# Substitutions in a minibinder against an SprT-like domain-containing protein

The target was an SprT-like domain-containing protein.

Target sequence: MKEKSYNLFGSTWKIQFVDEVVGENDKWLFGETESPSRVITISTKKPDGSKLSKDEIELTVLHEIVHSIFQTGQYMSCDNDEPLVEWTARCLKALKEQHII

Starting binder sequence: SEFKEKIIKVMKEEFPDDEKMQEFLASPYALGFMMTMVGTIMANEDEEYSEELKEVVEETLEKVKEEFKEGNEYEEGLINFLEKLLKEIERRLQ

Backbone model:
Amino acid sequence: MKEKSYNLFGSTWKIQFVDEVVGENDKWLFGETESPSRVITISTKKPDGSKLSKDEIELTVLHEIVHSIFQTGQYMSCDNDEPLVEWTARCLKALKEQHII
Amino acid sequence: SEFKEKIIKVMKEEFPDDEKMQEFLASPYALGFMMTMVGTIMANEDEEYSEELKEVVEETLEKVKEEFKEGNEYEEGLINFLEKLLKEIERRLQ
Repeated sequence: MKEKSYNLFGSTWKIQFVDEVVGENDKWLFGETESPSRVITISTKKPDGSKLSKDEIELTVLHEIVHSIFQTGQYMSCDNDEPLVEWTARCLKALKEQHII
Repeated sequence: SEFKEKIIKVMKEEFPDDEKMQEFLASPYALGFMMTMVGTIMANEDEEYSEELKEVVEETLEKVKEEFKEGNEYEEGLINFLEKLLKEIERRLQ
């Protein structure tokens, strides 16, 4: 999948797609948001080598974009609330699927 | 507006069984929160902001400021988002 970019409050963010995102202690992650560098990195494969579905990848992209928005605006109480971030991403995905956005 | 009504409908339909999310959706800030997120996403899709979105952002900002309580991190954060989004919308509409 090709790199994408978007503008957020005057700053450019990049979305990269890789085989596997590996976090601290070699833990596999669906995706990761790095605020200082303004880079989002998204897994395309599970640890067993199988591919993530298009729907799974799209949801993860939205989840990490929500983090980038909260972090850029310093809305840290919401950024630290993973259930809120996930539910926000699901709402945005539903809006996109219904062609509202 | 029709756009605003569609967003509210999706918000209600997508979260029927989450008690915490239903409580949030009942708050006076839920629409402003989602409009902030929608506006940011649409700007990333190479679409330009609209006067309708500007009006919604302005209305939401007014409502949050009327109910603002000093030290409330969620309200302070939302005000900050809405002000930044409004500035970006105004820049794009020039």

Every structure and every effect on binding described here was computed rather than measured.

## Trial 1

The binder substitutions p.Asp18Tyr, in a loop, and p.Val38Phe, in helix 3, reduced predicted binding relative to the parent sequence (the best design so far, here the starting one). Both introduced bulky rings, but neither complex was modelled reliably enough to show their effects. The pair was discarded.

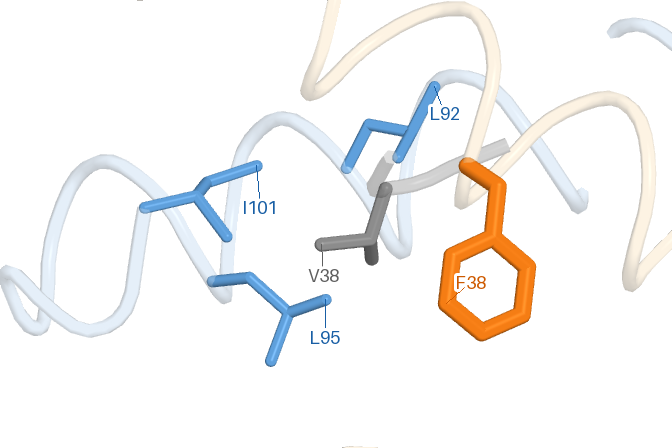
Binder p.Val38Phe with target Leu92, Leu95 and Ile101, showing the old side chain in gray, the new one in orange and target residues in blue. The close-ups each come from a single predicted structure, whose polar contacts are dashed; the discussion ignores those that don't recur across predictions.

## Trial 2

With p.Glu14Asp in helix 1 and p.Leu78Val in helix 5, computed binding went down, and the parent sequence stood. Each shortened a side chain while preserving its character. The binder's placement remained uncertain, so no contact could be blamed.

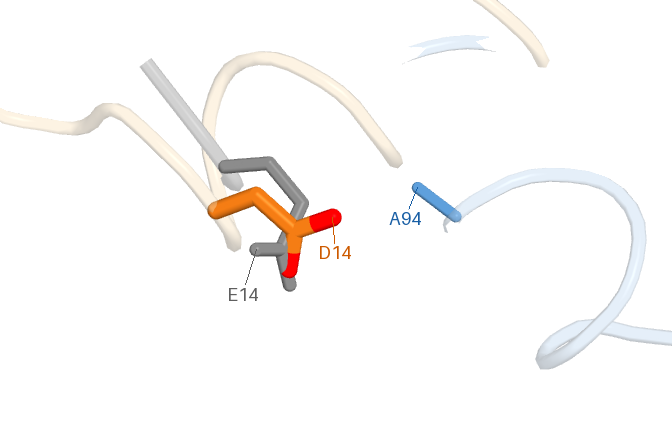
Binder p.Glu14Asp with target Ala94, the old binder superimposed on the new pose.

## Trial 3

Combining p.Met37His in helix 3 with p.Leu85Ala in helix 5 was expected to reduce affinity, and neither was kept. Both removed hydrophobic surface, a possible cause that could not be checked without a dependable model of the complex.

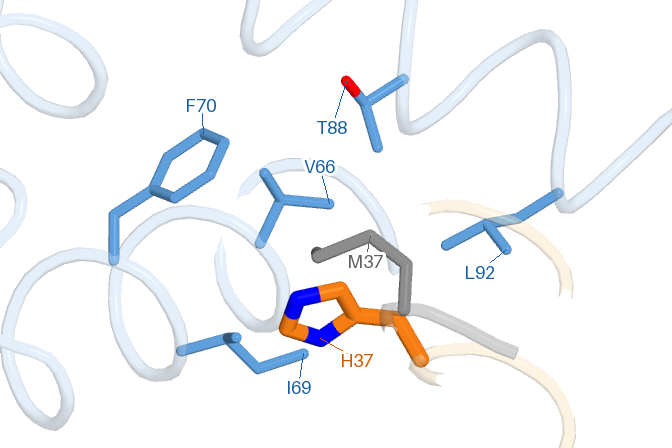
Binder p.Met37His with target Val66, Ile69, Phe70, Thr88 and Leu92.

## Trial 4

The pair p.Met34His in helix 3 and p.Asn80Ser in helix 5 reduced predicted binding and was dropped. Histidine put a polar ring in place of a flexible hydrophobic chain, but the binding geometry was too uncertain to interpret.

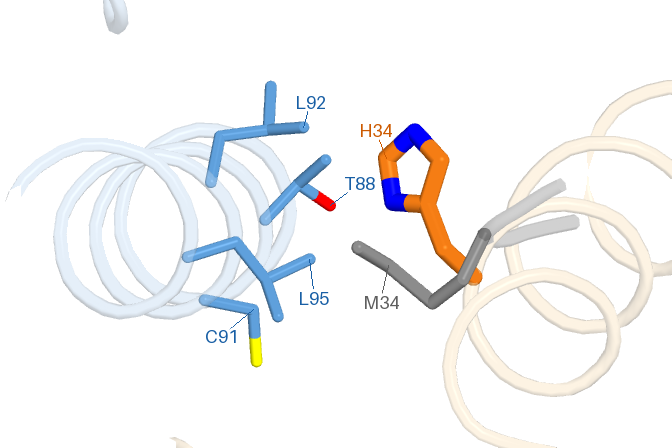
Binder p.Met34His with target Thr88, Cys91, Leu92 and Leu95.

## Trial 5

After p.Phe15Ala in a loop and p.Arg92Lys in helix 5, predicted binding was greatly improved, and this variant became the parent sequence. The binder could now be placed on the target, although Ala15 only grazed target Trp87 and Lys92 made no lasting contact. Removing the phenyl ring may have cleared room for target Trp87, but neither substitution was tested alone.

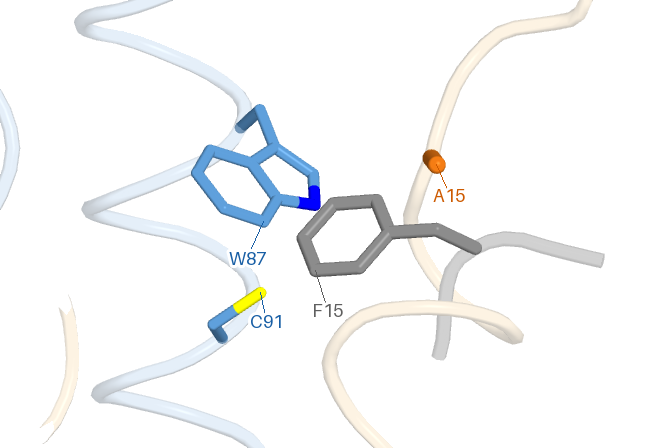
Binder p.Phe15Ala with target Trp87 and Cys91.

## Trial 6

When p.Met34Gly in helix 3 accompanied p.Glu73Tyr in helix 5, computed binding went down sharply. Met34 had packed against target Trp87, Thr88 and Cys91, and Glu73 had brushed target Ser77; neither replacement held a contact. Glycine probably left a cavity and loosened the helix, outweighing new packing between binder Met11 and target Cys91. Both substitutions were rejected.

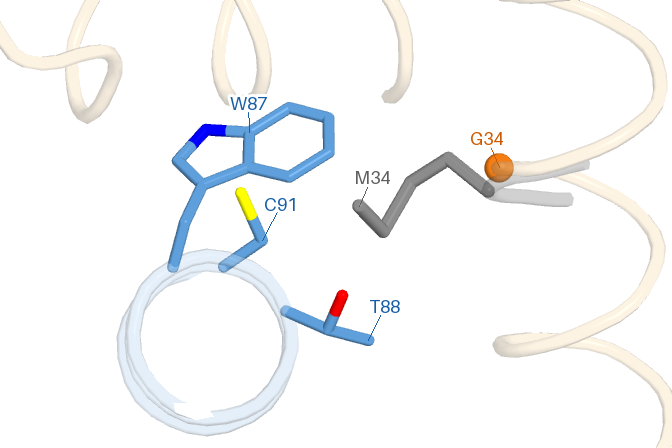
Binder p.Met34Gly with target Trp87, Thr88 and Cys91.

## Trial 7

Introducing p.Phe33Tyr in helix 3 and p.Glu88Asp in helix 5 left predicted binding essentially unchanged. Tyr33 kept contact with target Phe70 and Trp87, added Leu84 and Thr88, and hydrogen-bonded to that threonine. Asp88, like the glutamate, lay against target Phe9. The added contacts brought no evident net benefit, and the parent sequence was retained.

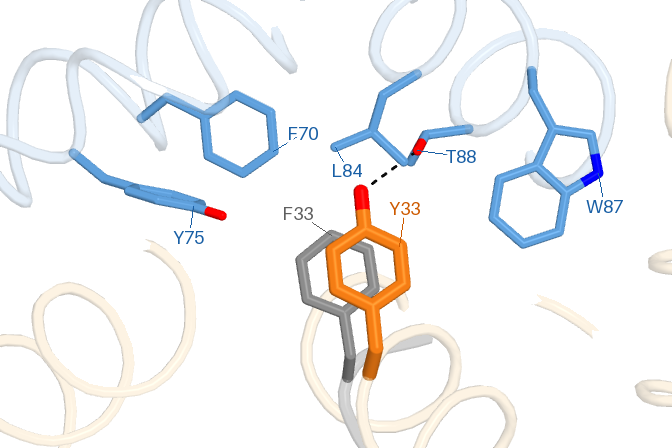
Binder p.Phe33Tyr with target Phe70, Leu84, Trp87 and Thr88.

## Trial 8

Together, p.Phe3Asn in helix 1 and p.Met34Val in helix 3 were expected to reduce affinity and were not adopted. Phe3 had covered target Ile100 and Ile101, whereas the small, polar asparagine scarcely reached Ile100. Val34 retained target Trp87 but lost Thr88 and Cys91. Either loss of packing could have been responsible.

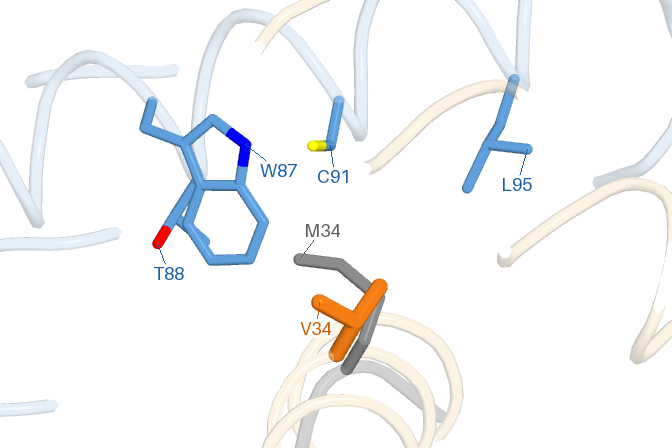
Binder p.Met34Val with target Trp87, Thr88, Cys91 and Leu95.

## Trial 9

With p.Ser50Tyr in helix 4 and p.Tyr74Phe in helix 5, computed binding went up, and both were carried forward. Ser50 had made no stable contact, but Tyr50 rested on target Phe9, as binder Leu53 now did. Phe74 preserved the backbone hydrogen bond to target Tyr75 and the packing against Cys78. Better burial of target Phe9 was a plausible explanation, though not an isolated one.

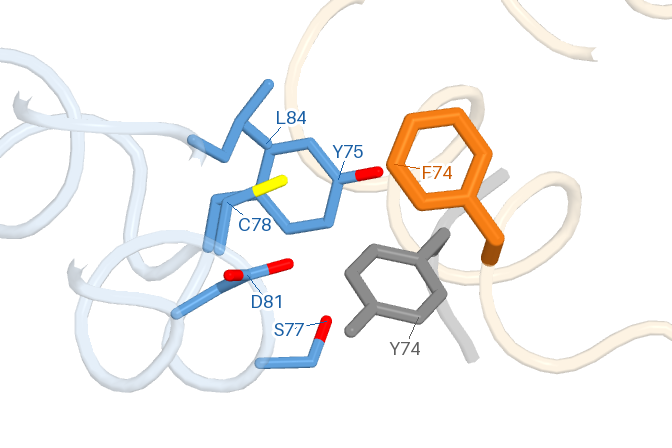
Binder p.Tyr74Phe with target Tyr75, Ser77, Cys78, Asp81 and Leu84.

## Trial 10

The substitutions p.Glu13Ala in helix 1 and p.Phe81Val in helix 5 reduced predicted binding and were discarded. Position 13 engaged the target in neither form. Phe81 had nestled among target Ile69, Phe70, Gly73 and Tyr75, while valine merely skimmed Gly73. Binder Leu78 also lost its hold on target Tyr75, and binder Lys84 on target Gln74, suggesting that the ring had seated this stretch of helix.

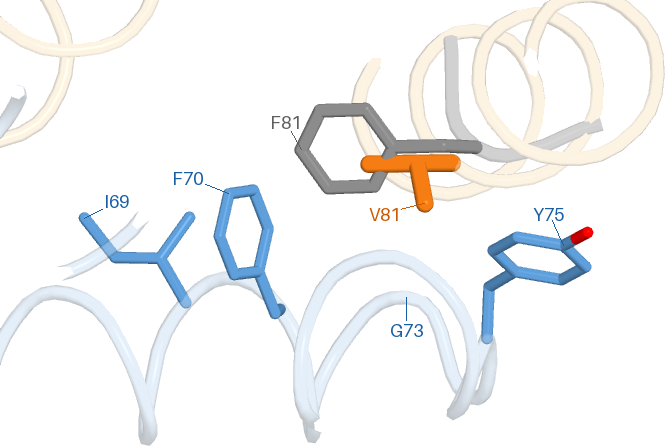
Binder p.Phe81Val with target Ile69, Phe70, Gly73 and Tyr75.

## Trial 11

After p.Met37Pro in helix 3 and p.Tyr50Leu in helix 4, computed binding went down. Pro37 kept target Thr88 and gained Leu92 but gave up Val66, Ile69 and Phe70; Leu50 lost target Phe9. Binder Phe33 and Phe81 gained contacts, while binder Phe3, Val38 and Thr40 lost some, perhaps because proline distorted the helix. The parent sequence stood.

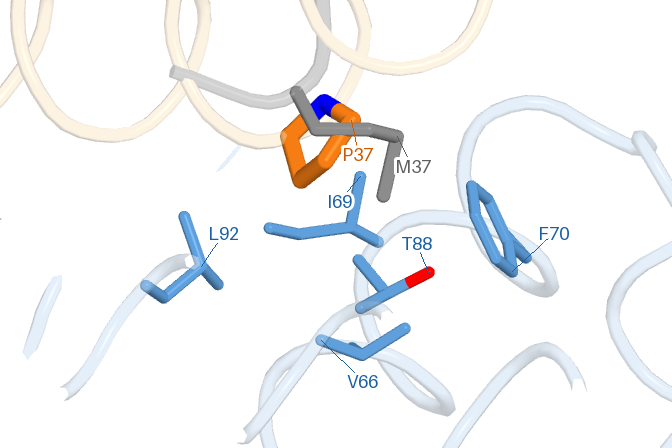
Binder p.Met37Pro with target Val66, Ile69, Phe70, Thr88 and Leu92.

## Trial 12

In helix 5, p.Leu78Met and p.Lys92Gln were together expected to enhance affinity, and both entered the parent sequence. Met78 maintained leucine's packing and backbone hydrogen bond with target Tyr75. Unlike lysine, Gln92 lay against target Phe9 and hydrogen-bonded to its backbone, although binder Leu53 lost contact with that residue. An amide suits exposed loop backbone, which may have contributed.

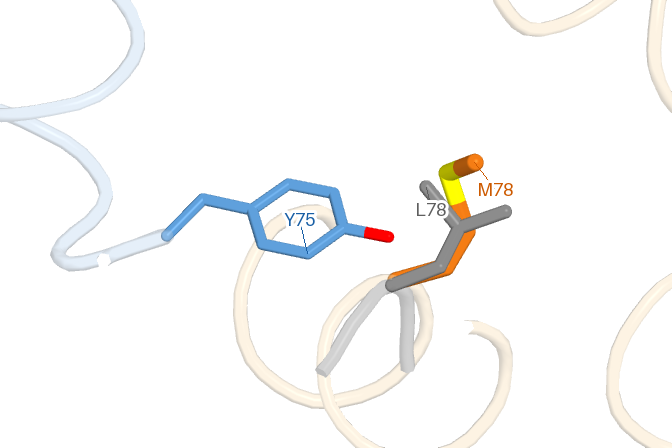
Binder p.Leu78Met with target Tyr75.

## Trial 13

With p.Met42Leu and p.Asn44Met, both in helix 3, predicted binding was about the same, and neither was kept. Leu42 lost target Ile101. Asn44 had hydrogen-bonded to the backbone of target Asn7 and Phe9; methionine instead packed against target Tyr6, Leu8, Ile65 and Ile69. Binder Tyr50 gained a hydrogen bond to the target Phe9 backbone. Gains and losses apparently cancelled.

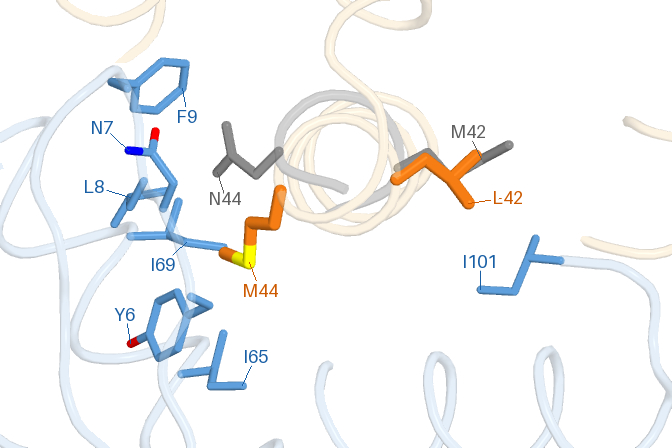
Binder p.Asn44Met and p.Met42Leu with target Tyr6, Asn7, Leu8, Phe9, Ile65, Ile69 and Ile101.

## Trial 14

Pairing p.Phe3Leu in helix 1 with p.Phe74Arg in helix 5 greatly reduced predicted binding. Leu3 only brushed target Ile100, and binder positions 3, 38 and 42 all lost target Ile101. Arg74 exchanged contacts with target Tyr75 and Cys78 for a salt bridge to Asp81, which lost its bridge to binder Lys20. Swapping ionic partners probably gained little, and new packing by binder Val10 and Met21 did not compensate. The pair was rejected.

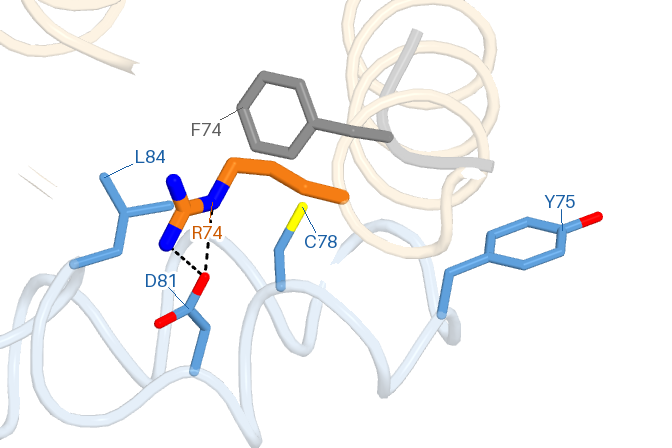
Binder p.Phe74Arg with target Tyr75, Cys78, Asp81 and Leu84.

## Trial 15

When helix 5 received p.Phe74Val and p.Phe81Leu, computed binding went down, so the parent sequence remained. Val74 disengaged from the target, Leu81 retained only target Phe70, and binder Met78 also let go of target Tyr75. Despite some new packing elsewhere, the smaller aliphatic side chains seemed unable to hold this target loop as the rings had.

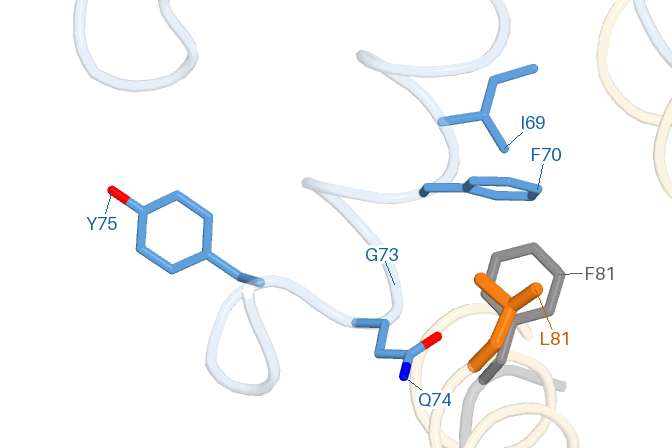
Binder p.Phe81Leu with target Ile69, Phe70, Gly73, Gln74 and Tyr75.

## Trial 16

The helix 5 substitutions p.Asn80Asp and p.Ile89Phe were expected to reduce affinity substantially and were dropped. Position 80 shifted its glancing contact from target Gly73 to Gln74, and position 89 stayed against target Phe9. Binder Lys84 lost target Gly73, while binder Glu14 and Phe33 gained packing. These modest changes did not explain so large a decline.

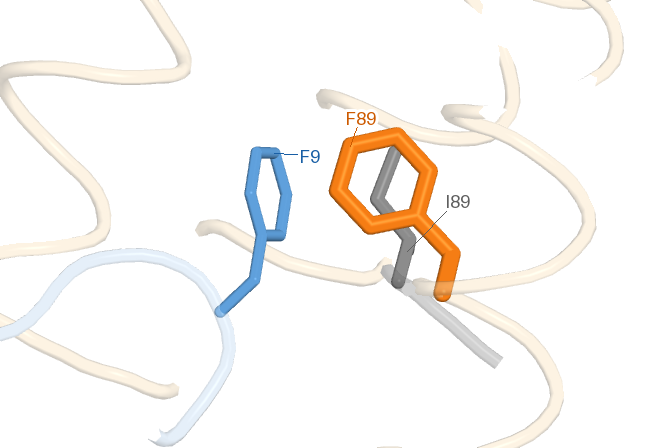
Binder p.Ile89Phe with target Phe9.

## Trial 17

Following p.Met21Ile in helix 2 and p.Ile41Tyr in helix 3, predicted binding was effectively unchanged. Ile21 kept target Trp87 and added Pro83. Tyr41 reached beyond target Leu92 to Leu62, Ile65 and Lys96, hydrogen-bonding to the lysine. Other contacts formed too, but binder Phe33 lost target Trp87 and binder Met37 lost target Val66, possibly offsetting the gains. Neither substitution was adopted.

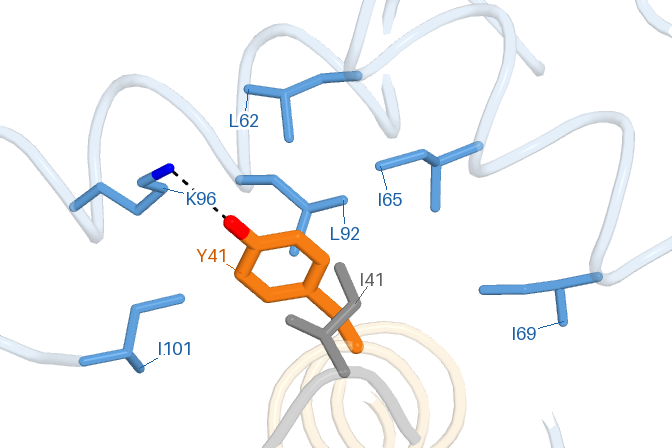
Binder p.Ile41Tyr with target Leu62, Ile65, Leu92 and Lys96.

## Trial 18

The combination of p.Ile7Phe in helix 1 and p.Met34Asn in helix 3 reduced predicted binding and was set aside. Position 7 still met target Leu95, but Asn34 kept only target Trp87, losing Thr88 and Cys91. A short, polar side chain probably filled this site poorly, despite added packing by binder Glu14 and Ile41.

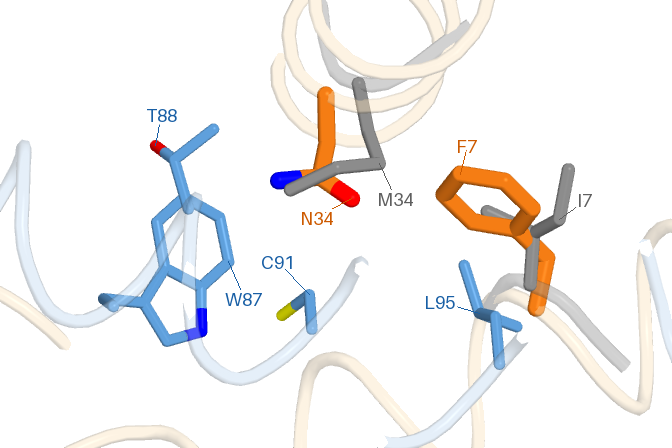
Binder p.Met34Asn and p.Ile7Phe with target Trp87, Thr88, Cys91 and Leu95.

## Trial 19

In helix 1, p.Ile7Val and p.Glu14Gln left computed binding roughly level, and the parent sequence was retained. Val7 preserved the contact with target Leu95, while Gln14 kept target Arg90 and Cys91 and added Ala94. Neither the lost methyl group nor the lost charge appeared essential.

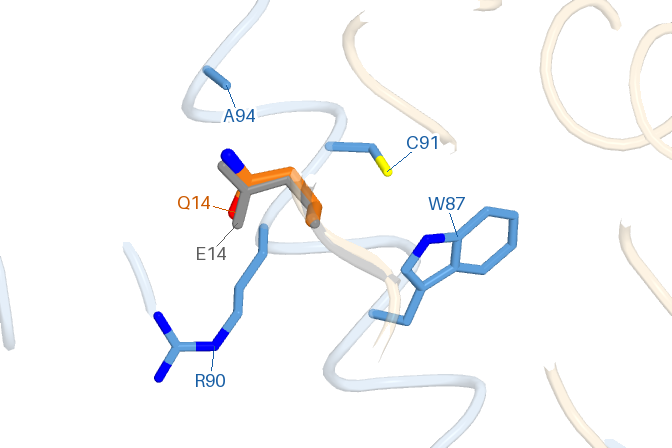
Binder p.Glu14Gln with target Trp87, Arg90, Cys91 and Ala94.

## The final design and the target's preferences

The best design came from trial 12, with predicted binding greatly improved over the start. It carried p.Phe15Ala, p.Ser50Tyr, p.Tyr74Phe, p.Leu78Met and p.Arg92Gln.

Final binder sequence: SEFKEKIIKVMKEEAPDDEKMQEFLASPYALGFMMTMVGTIMANEDEEYYEELKEVVEETLEKVKEEFKEGNEFEEGMINFLEKLLKEIERQLQ

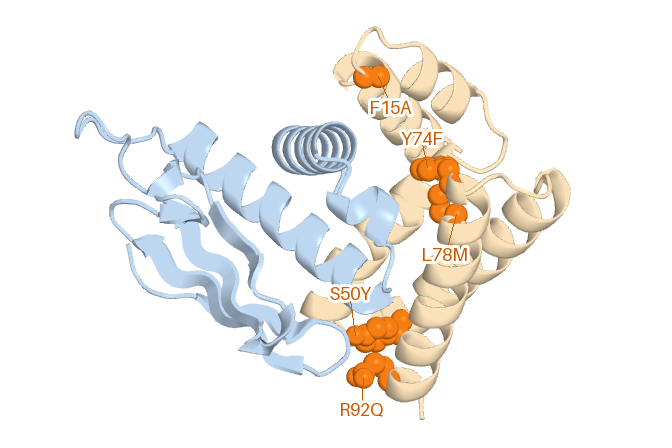
The final complex, with the target in pale blue, the binder in pale orange and side chains that differ from the start as orange spheres.

The predictions favored a largely hydrophobic interface, although paired substitutions made each positional preference an inference. At its center, they favored long, flexible methionines: binder Met34 against target Trp87, Thr88 and Cys91, and binder Met37 against target Val66, Ile69 and Phe70. Around these they favored aromatic rings, with binder Phe3 on target Ile100 and Ile101, binder Phe74 and Phe81 around target Tyr75, and binder Tyr50 on target Phe9. Binder Asn44 and Gln92 offered amides to the target backbone near Phe9, though the former appeared replaceable. A small residue at binder position 15 accompanied the largest gain.

Binder positions 7, 14, 21, 33, 41, 42 and 88 tolerated some variation, but extra contacts alone did not ensure better predicted binding. The predictions argued against shorter or more polar residues at 34, histidine or proline at 37, loss of the rings at 3, 50, 74 and 81, and Asp80 combined with Phe89.